Designing a minibinder against FlgN

The surface this binder covers is a mostly helical face of FlgN, a flagella synthesis protein from Bermanella, where hydrophobic side chains lie among polar and charged ones. The binder is a small helical protein of 63 residues. All the structures and changes in binding described here come from computation rather than measurement.

The target sequence, which may be a single domain of the protein: MSDDIAQQLESLLLAEQDVLLQLQQTLEQESRALLDRDIKTIDETAKNKRQLLLTFEKQVGSRQDYLSTHSVTADEDGLKSLIDQQGSNKKDNLITLWNTIRALFSQVITLNEENGIVIQHSRLRTRNLLNILHADRIQPNLYNEKGSAKDSSGSHKLGKA

The starting binder: MTSTEADLRVIRFVLGDPDEVPPEVLAMSEEEFDRRMALFLPPEQQERFRPYWREAVAEARRR

A model of the two together, with the target as the first chain:
Amino acid sequence: MSDDIAQQLESLLLAEQDVLLQLQQTLEQESRALLDRDIKTIDETAKNKRQLLLTFEKQVGSRQDYLSTHSVTADEDGLKSLIDQQGSNKKDNLITLWNTIRALFSQVITLNEENGIVIQHSRLRTRNLLNILHADRIQPNLYNEKGSAKDSSGSHKLGKA
Amino acid sequence: MTSTEADLRVIRFVLGDPDEVPPEVLAMSEEEFDRRMALFLPPEQQERFRPYWREAVAEARRR
């Protein structure tokens, strides 16, 4: 019974770690593709990133469901409480996995913010060039400021895999 | 909604598509949003995403 709990917790946490590692790798690929102006890779990494985020949320939901079946809160405090109930050799492994997950999550957020700044600057530069070209030709500016993925309000077409 | 779930909805907002803002994040007070950002985001990112969140809430009210 308790061996099953530690093994199930490890399986859940390893799956979360794996997705976060893939997110980290995908964001690193995106960063390089942005430097290289590799449009095809930028598109591929954006698609992969969205799928991995959805997978990560499903995995957290699975962990929350599992915690709920074991009379602990479905959050970090509940997770740590259930880990503390395991044997000392299994407890140390689970704590290490959790700390690794927390560190990966913080790194993923940092990488995504850094890449987001580069993408925004690239879109703004392109928009400014288009506005200059239209003004020089004395044409009405037909473009709104639609440099983001929300040009159709609530459509997530770019995020579908 | 659990505290972990709410945290992940905030993460979905900061990592996800601007066109897919979670309704739960739009329903948060600014104090709640700030508290959850502070758990995971460094100060520079908090400062950047707070105005973005404010605009998302304002747009939701205008619909």

Each round mutates the binder and compares the result with the parent sequence, meaning the best design up to that point.

Is histidine in place of Leu15 favourable or unfavourable for binding? Unfavourable, the prediction says. Leu15, on the binder's first helix, nestles among the target's Leu53, Val108, Ile109 and Asn112, and with histidine the binder cannot be placed reliably. A polar ring is probably a poor match for this largely greasy patch.

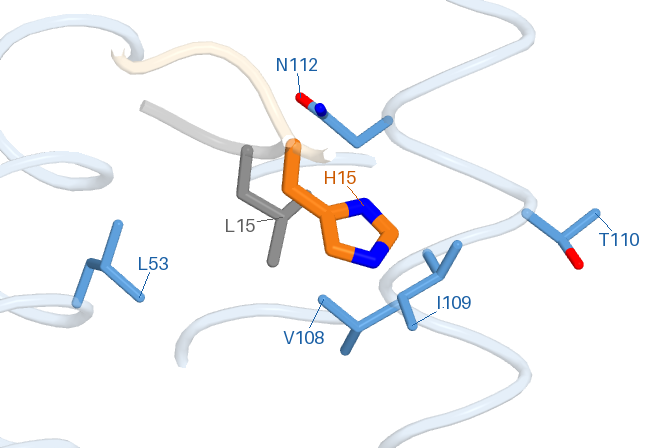
Histidine in place of Leu15, laid onto the parent's pose near target Leu53, Val108, Ile109 and Asn112, with the old side chain gray, the new one orange and the target blue. Only one of the repeated predictions is pictured each time, with dashes for its possible hydrogen bonds; the text counts only contacts that most of the models share.

Does alanine in place of Arg12 weaken or strengthen binding? It is predicted to weaken it. Arg12, also on the first helix, lies against the target's Glu57 and forms a salt bridge with it. The alanine variant has no dependable binding position, perhaps because a methyl group offers that carboxylate no polar partner.

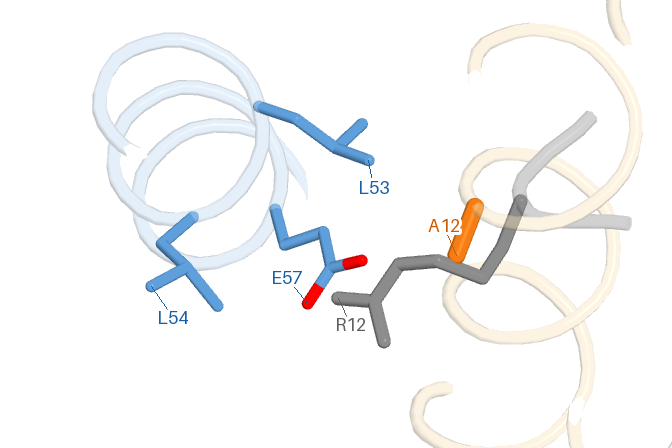
Alanine in place of Arg12, with target Leu53, Leu54 and Glu57.

Is the variant with lysine in place of Leu41 a weaker or stronger partner for the target? Weaker, by the computation. Leu41 reaches from a binder loop to the target's Ile109, and with lysine the arrangement of the complex becomes uncertain. The likely cost is bringing a charge up against a hydrophobic side chain.

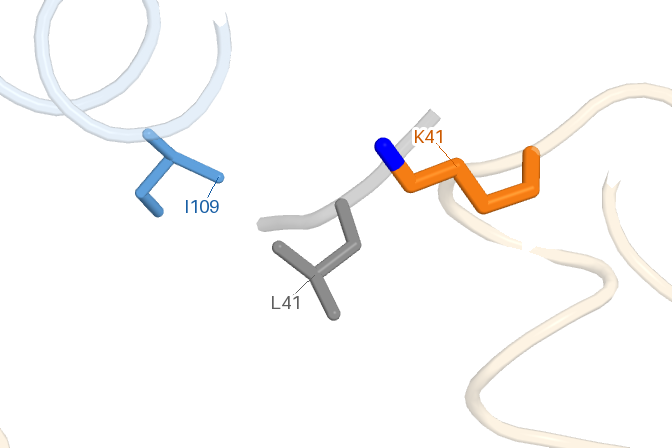
Lysine in place of Leu41, laid onto the parent's pose beside target Ile109.

Are valines in place of Thr4, Leu41 and Tyr52, together with phenylalanine in place of Leu8, expected to increase affinity? No, a decrease is expected. In the parent, Thr4 touches the target's Gln64 and hydrogen bonds to the backbone of Ala74, Leu8 meets Val60, and Leu41 meets Ile109, while Tyr52 has no lasting contact. The variant finds no clear fit, and the blame cannot be pinned on any one mutation.

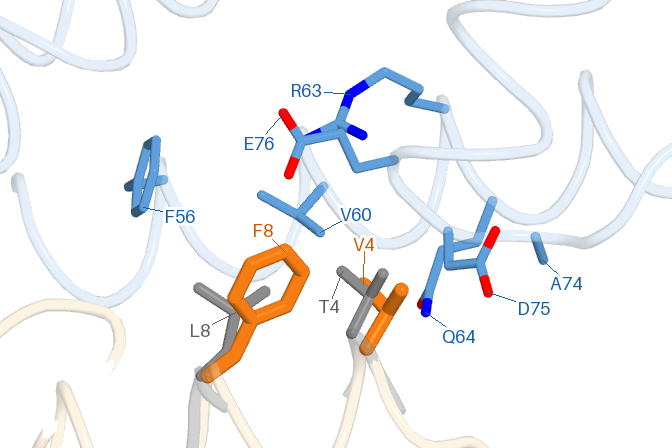
Phenylalanine in place of Leu8 and valine in place of Thr4, laid onto the parent's pose near target Val60, Gln64 and Ala74.

Is histidine in place of Arg12 favourable or unfavourable? It is predicted to be favourable, and it enters the parent sequence. Histidine trades the salt bridge for a hydrogen bond to the target's Glu57 and rests against both that residue and Leu53. The binder shifts, and its Arg9 takes over the salt bridge with Glu57. A compact polar ring seems to serve the acid and the neighbouring leucine at once.

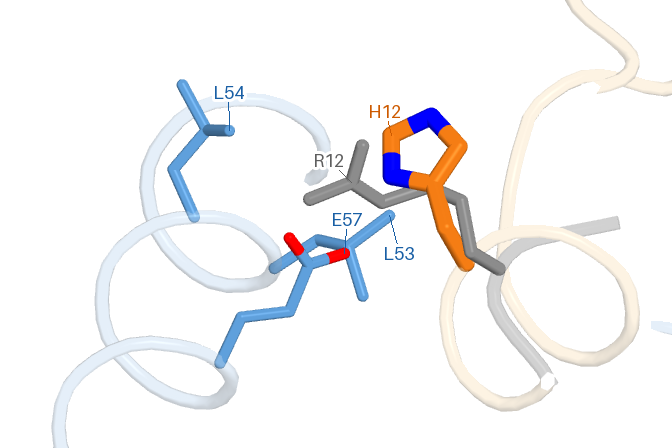
Histidine in place of Arg12, with target Leu53, Leu54 and Glu57.

Does aspartate in place of Glu20 weaken or strengthen binding? It strengthens predicted binding and is carried forward. Glu20, in a binder loop, forms a salt bridge with the target's Arg50, whereas the shorter aspartate holds no consistent contact. The binder's Leu15 also loses touch with the target's Phe105, so the contacts do not explain the gain.

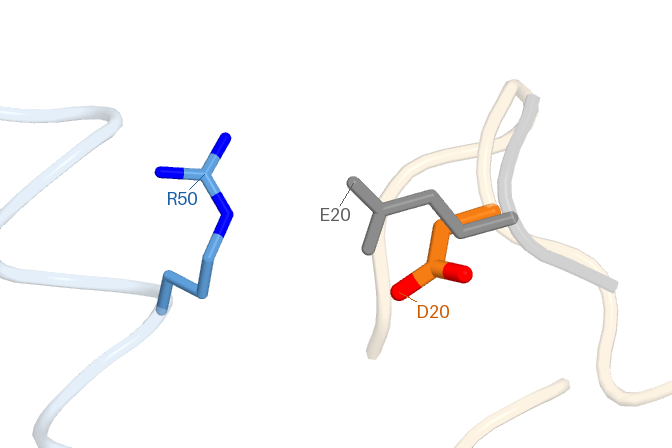
Aspartate in place of Glu20, with target Arg50.

Does serine in place of Gly16 make a weaker or stronger partner? A much weaker one, according to the prediction. Gly16 sits in the loop after the first helix, its backbone hydrogen bonded to the target's Asn112, and the serine variant cannot be positioned with confidence. Glycine can adopt backbone angles that other residues find costly, which this turn may require.

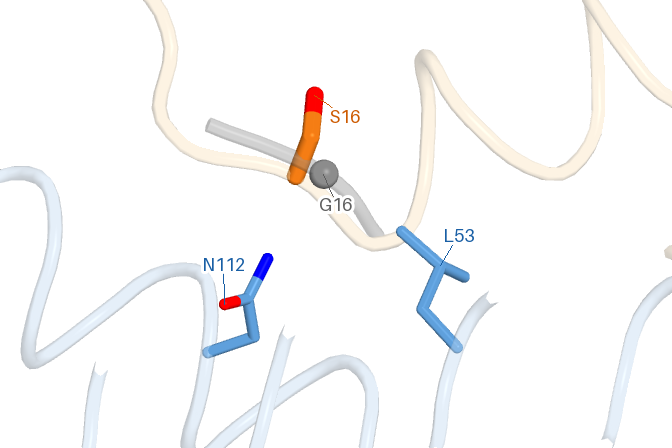
Serine in place of Gly16, with target Leu53 and Asn112.

Is isoleucine in place of Glu59 expected to increase affinity? No, a large decrease is expected. Neither side chain at this spot on the fourth helix keeps hold of the target, yet the binder moves. The contacts offer no explanation, though isoleucine could disturb the binder's own structure.

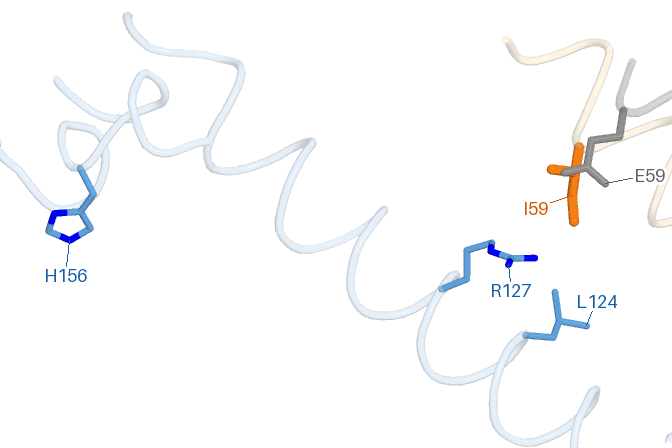
Isoleucine in place of Glu59, with target Leu124, Arg127 and His156.

Is it favourable or unfavourable to put isoleucines in place of Thr4 and Arg48, tyrosine in place of Val14 and glutamine in place of Leu39? Strongly unfavourable, as modelled. In the parent, Thr4 meets the target's Gln64, Val14 meets Ile109, Leu39 grazes Asp75, and Arg48 forms a salt bridge with Glu113. The variant has no convincing placement. Losing the charge pair or crowding Ile109 could each contribute, but their effects cannot be separated.

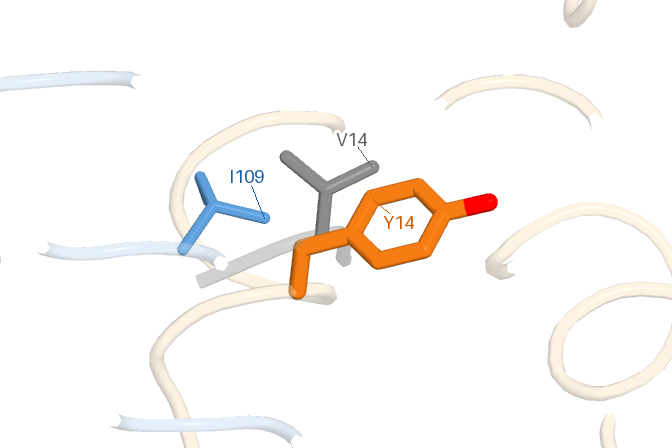
Tyrosine in place of Val14, with target Ile109.

Does serine in place of Thr4 weaken or strengthen binding? It is computed to strengthen it, and the parent sequence takes it up. Near the start of the first helix, serine keeps threonine's contact with the target's Gln64 and adds a backbone hydrogen bond to it. Dropping a methyl group may let this end of the helix settle closer.

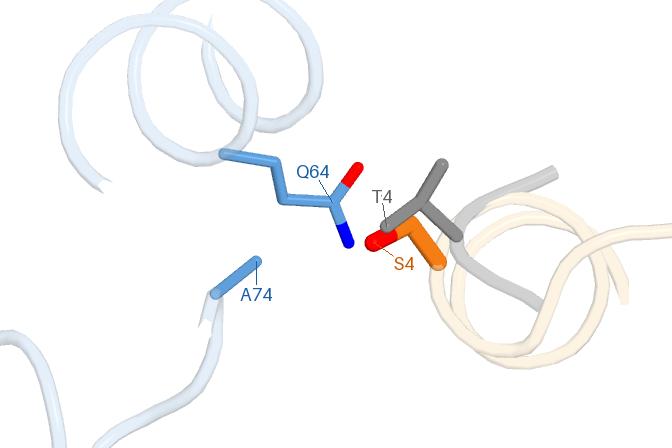
Serine in place of Thr4, with target Gln64 and Ala74.

On this updated parent, does serine in place of Gly16 give a weaker or stronger partner? Far weaker, the prediction suggests. Here the glycine only brushes the target's Leu53 and Asn112, yet replacing it again leaves the binding position unresolved. That points toward loop shape more than any particular contact.

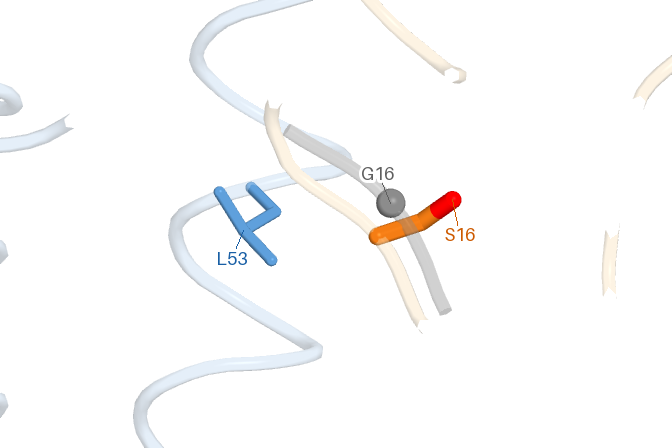
Serine in place of Gly16, with target Leu53.

Are arginines in place of Ser4 and Tyr52, tyrosine in place of Asp19 and phenylalanine in place of Leu41 expected to increase affinity? No, it is expected to fall. Arg4 forms a salt bridge with the target's Asp65, Arg52 replaces a hydrogen bond to Glu113 with a salt bridge, and Phe41 sits more firmly on Phe105 and Ile109. Tyr19 lies along the target's Ile119, Gln120 and Arg123 but gives up the salt bridge to that arginine.

Elsewhere, the binder's His12 loses the target's Glu57, its Gln45 loses a hydrogen bond to Ser106, and its Asp17 comes near the like-charged Glu30, although also pairing with Lys49. The new contacts apparently fail to repay these costs, and no single mutation can be held responsible.

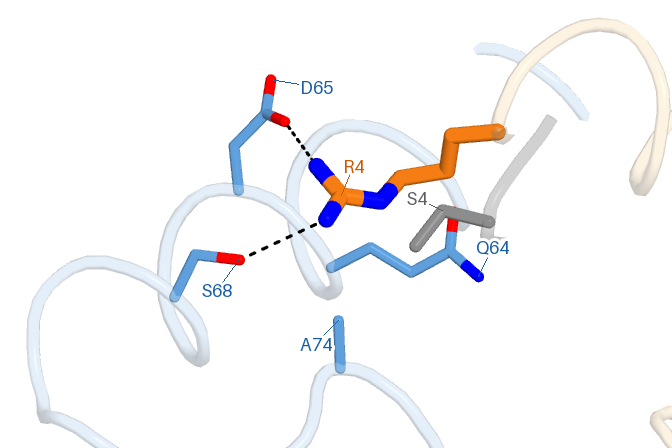
Arginine in place of Ser4, with target Gln64, Asp65, Ser68 and Ala74.

Is phenylalanine in place of His12 favourable or unfavourable? Highly unfavourable in the prediction. His12 touches the target's Leu53 and hydrogen bonds to Glu57, while the phenylalanine variant has no trustworthy placement. Taken with alanine, arginine and histidine, this suggests that the position needs a hydrogen bond donor for Glu57, and a ring alone will not do.

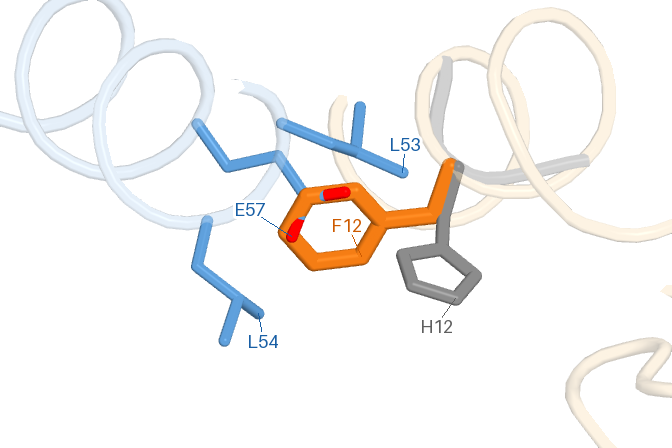
Phenylalanine in place of His12, laid onto the parent's pose near target Leu53, Leu54 and Glu57.

Does methionine in place of Tyr52 weaken or strengthen binding? It weakens modelled binding. From the fourth helix, Tyr52 now leans on the target's Glu113 and hydrogen bonds to it, and methionine does neither. The binder's Arg48 also stops resting against Glu113. New contacts from its Leu41 to Phe105 and its Phe49 to Glu113 seem not to make up for the missing tyrosine.

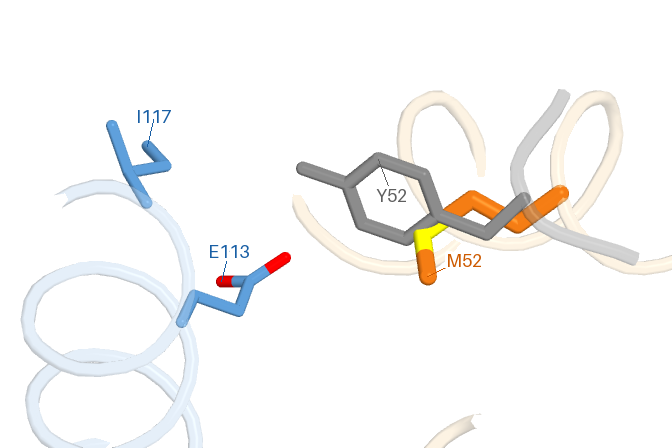
Methionine in place of Tyr52, with target Glu113 and Ile117.

Do alanines in place of Val14 and Leu41, phenylalanine in place of Leu39 and tyrosine in place of Phe40 make a weaker or stronger partner? Weaker, it is predicted. Ala14 gains a backbone hydrogen bond to the target's Asn112 but loses valine's contact with Ile109, which Ala41 only skims. Phe39 engages the target's Glu76 and Arg102 more fully than leucine does, and Tyr40 stays on Phe105.

The binder's Arg48 gains a salt bridge with the target's Glu114, while Tyr52 loses its hydrogen bond to Glu113. Thinner cover over Ile109 is a plausible cost, though this combination cannot establish it.

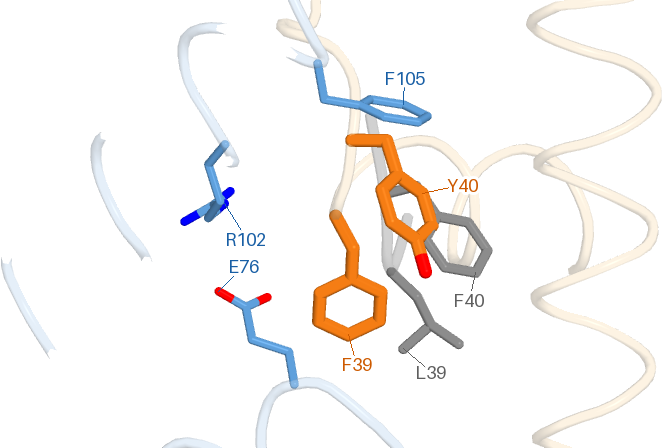
Tyrosine in place of Phe40 and phenylalanine in place of Leu39, with target Glu76, Arg102 and Phe105.

Are threonine in place of Ser4, leucine in place of Ile11, isoleucine in place of Val14 and glutamate in place of Ala27 expected to increase affinity? Yes, an increase is expected, and all four join the parent sequence. Leu11 keeps isoleucine's contacts with the target's Phe56 and Phe105 and extends to Glu57 and Val60. Ile14 stays on Ile109, Thr4 retains only a light touch around Gln64, and position 27 remains free of the target.

The binder's Asp7 now hydrogen bonds to Gln64, its Leu8 reaches Gly61, and its Phe49 meets Glu113. A snugger first helix may account for the gain, but the credit belongs to the set.

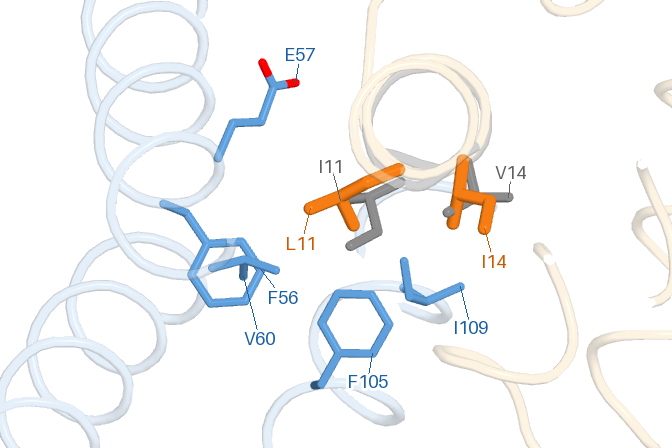
Leucine in place of Ile11 and isoleucine in place of Val14, with target Phe56, Glu57, Val60, Phe105 and Ile109.

With that helix repacked, is serine in place of Gly16 favourable or unfavourable? The prediction is again very unfavourable. Glycine lightly touches the target's Leu53 and Asn112, and serine makes no lasting contact. The binder shifts, its Leu8 leaving Glu57 and its Asp19 losing the salt bridge with Arg123, which fits the idea that glycine sets the loop's shape.

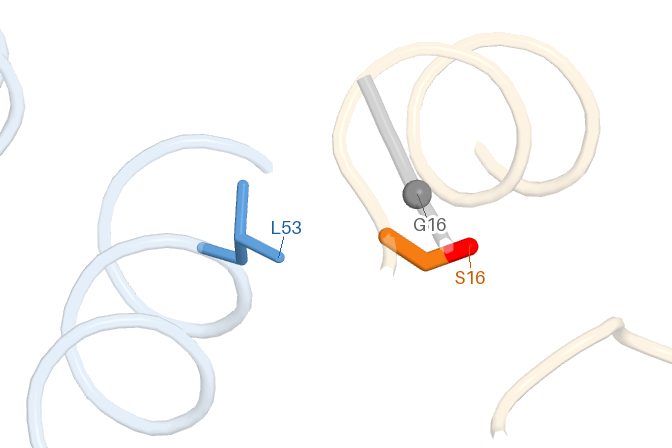
Serine in place of Gly16, with target Leu53.

The best design overall differs from the start by Leu11, His12, Ile14, Asp20 and Glu27, with position 4 back at threonine. It is predicted to bind far better than the starting binder, with a confidently modelled interface.

Its sequence: MTSTEADLRVLHFILGDPDDVPPEVLEMSEEEFDRRMALFLPPEQQERFRPYWREAVAEARRR

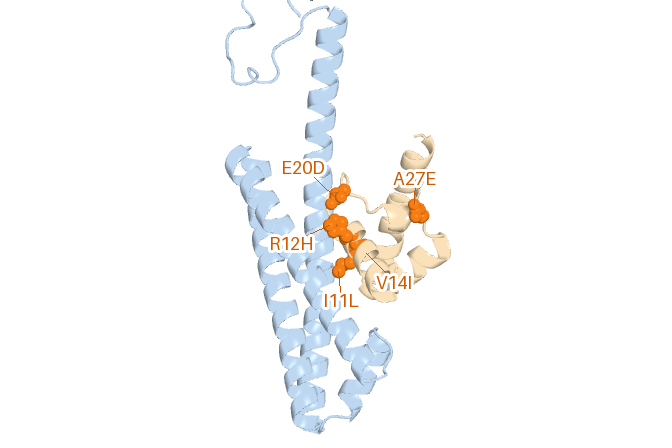
The final complex, with the target pale blue, the binder pale orange and the side chains that differ from the start as orange spheres.

For this target, the predictions favour a hydrophobic centre. The binder's Leu8, Leu11, Ile14 and Leu15, helped by Phe40, Leu41 and Phe49, cover the target's Leu53, Phe56, Val60, Phe105 and Ile109. Around that centre they favour matched polar partners: His12 for the target's Glu57, Arg48 and Tyr52 for Glu113, Asp7 for Gln64, Asp19 for Arg123, and Gln45 for Ser106 and Thr110. Of these, only positions 12 and 52 are tested alone.

The predictions also favour a small hydroxyl side chain at position 4, glycine at 16 and aspartate at 20. They argue against histidine at 15, lysine at 41, isoleucine at 59, and side chains at 12 or 52 that cannot hydrogen bond to the target's glutamates.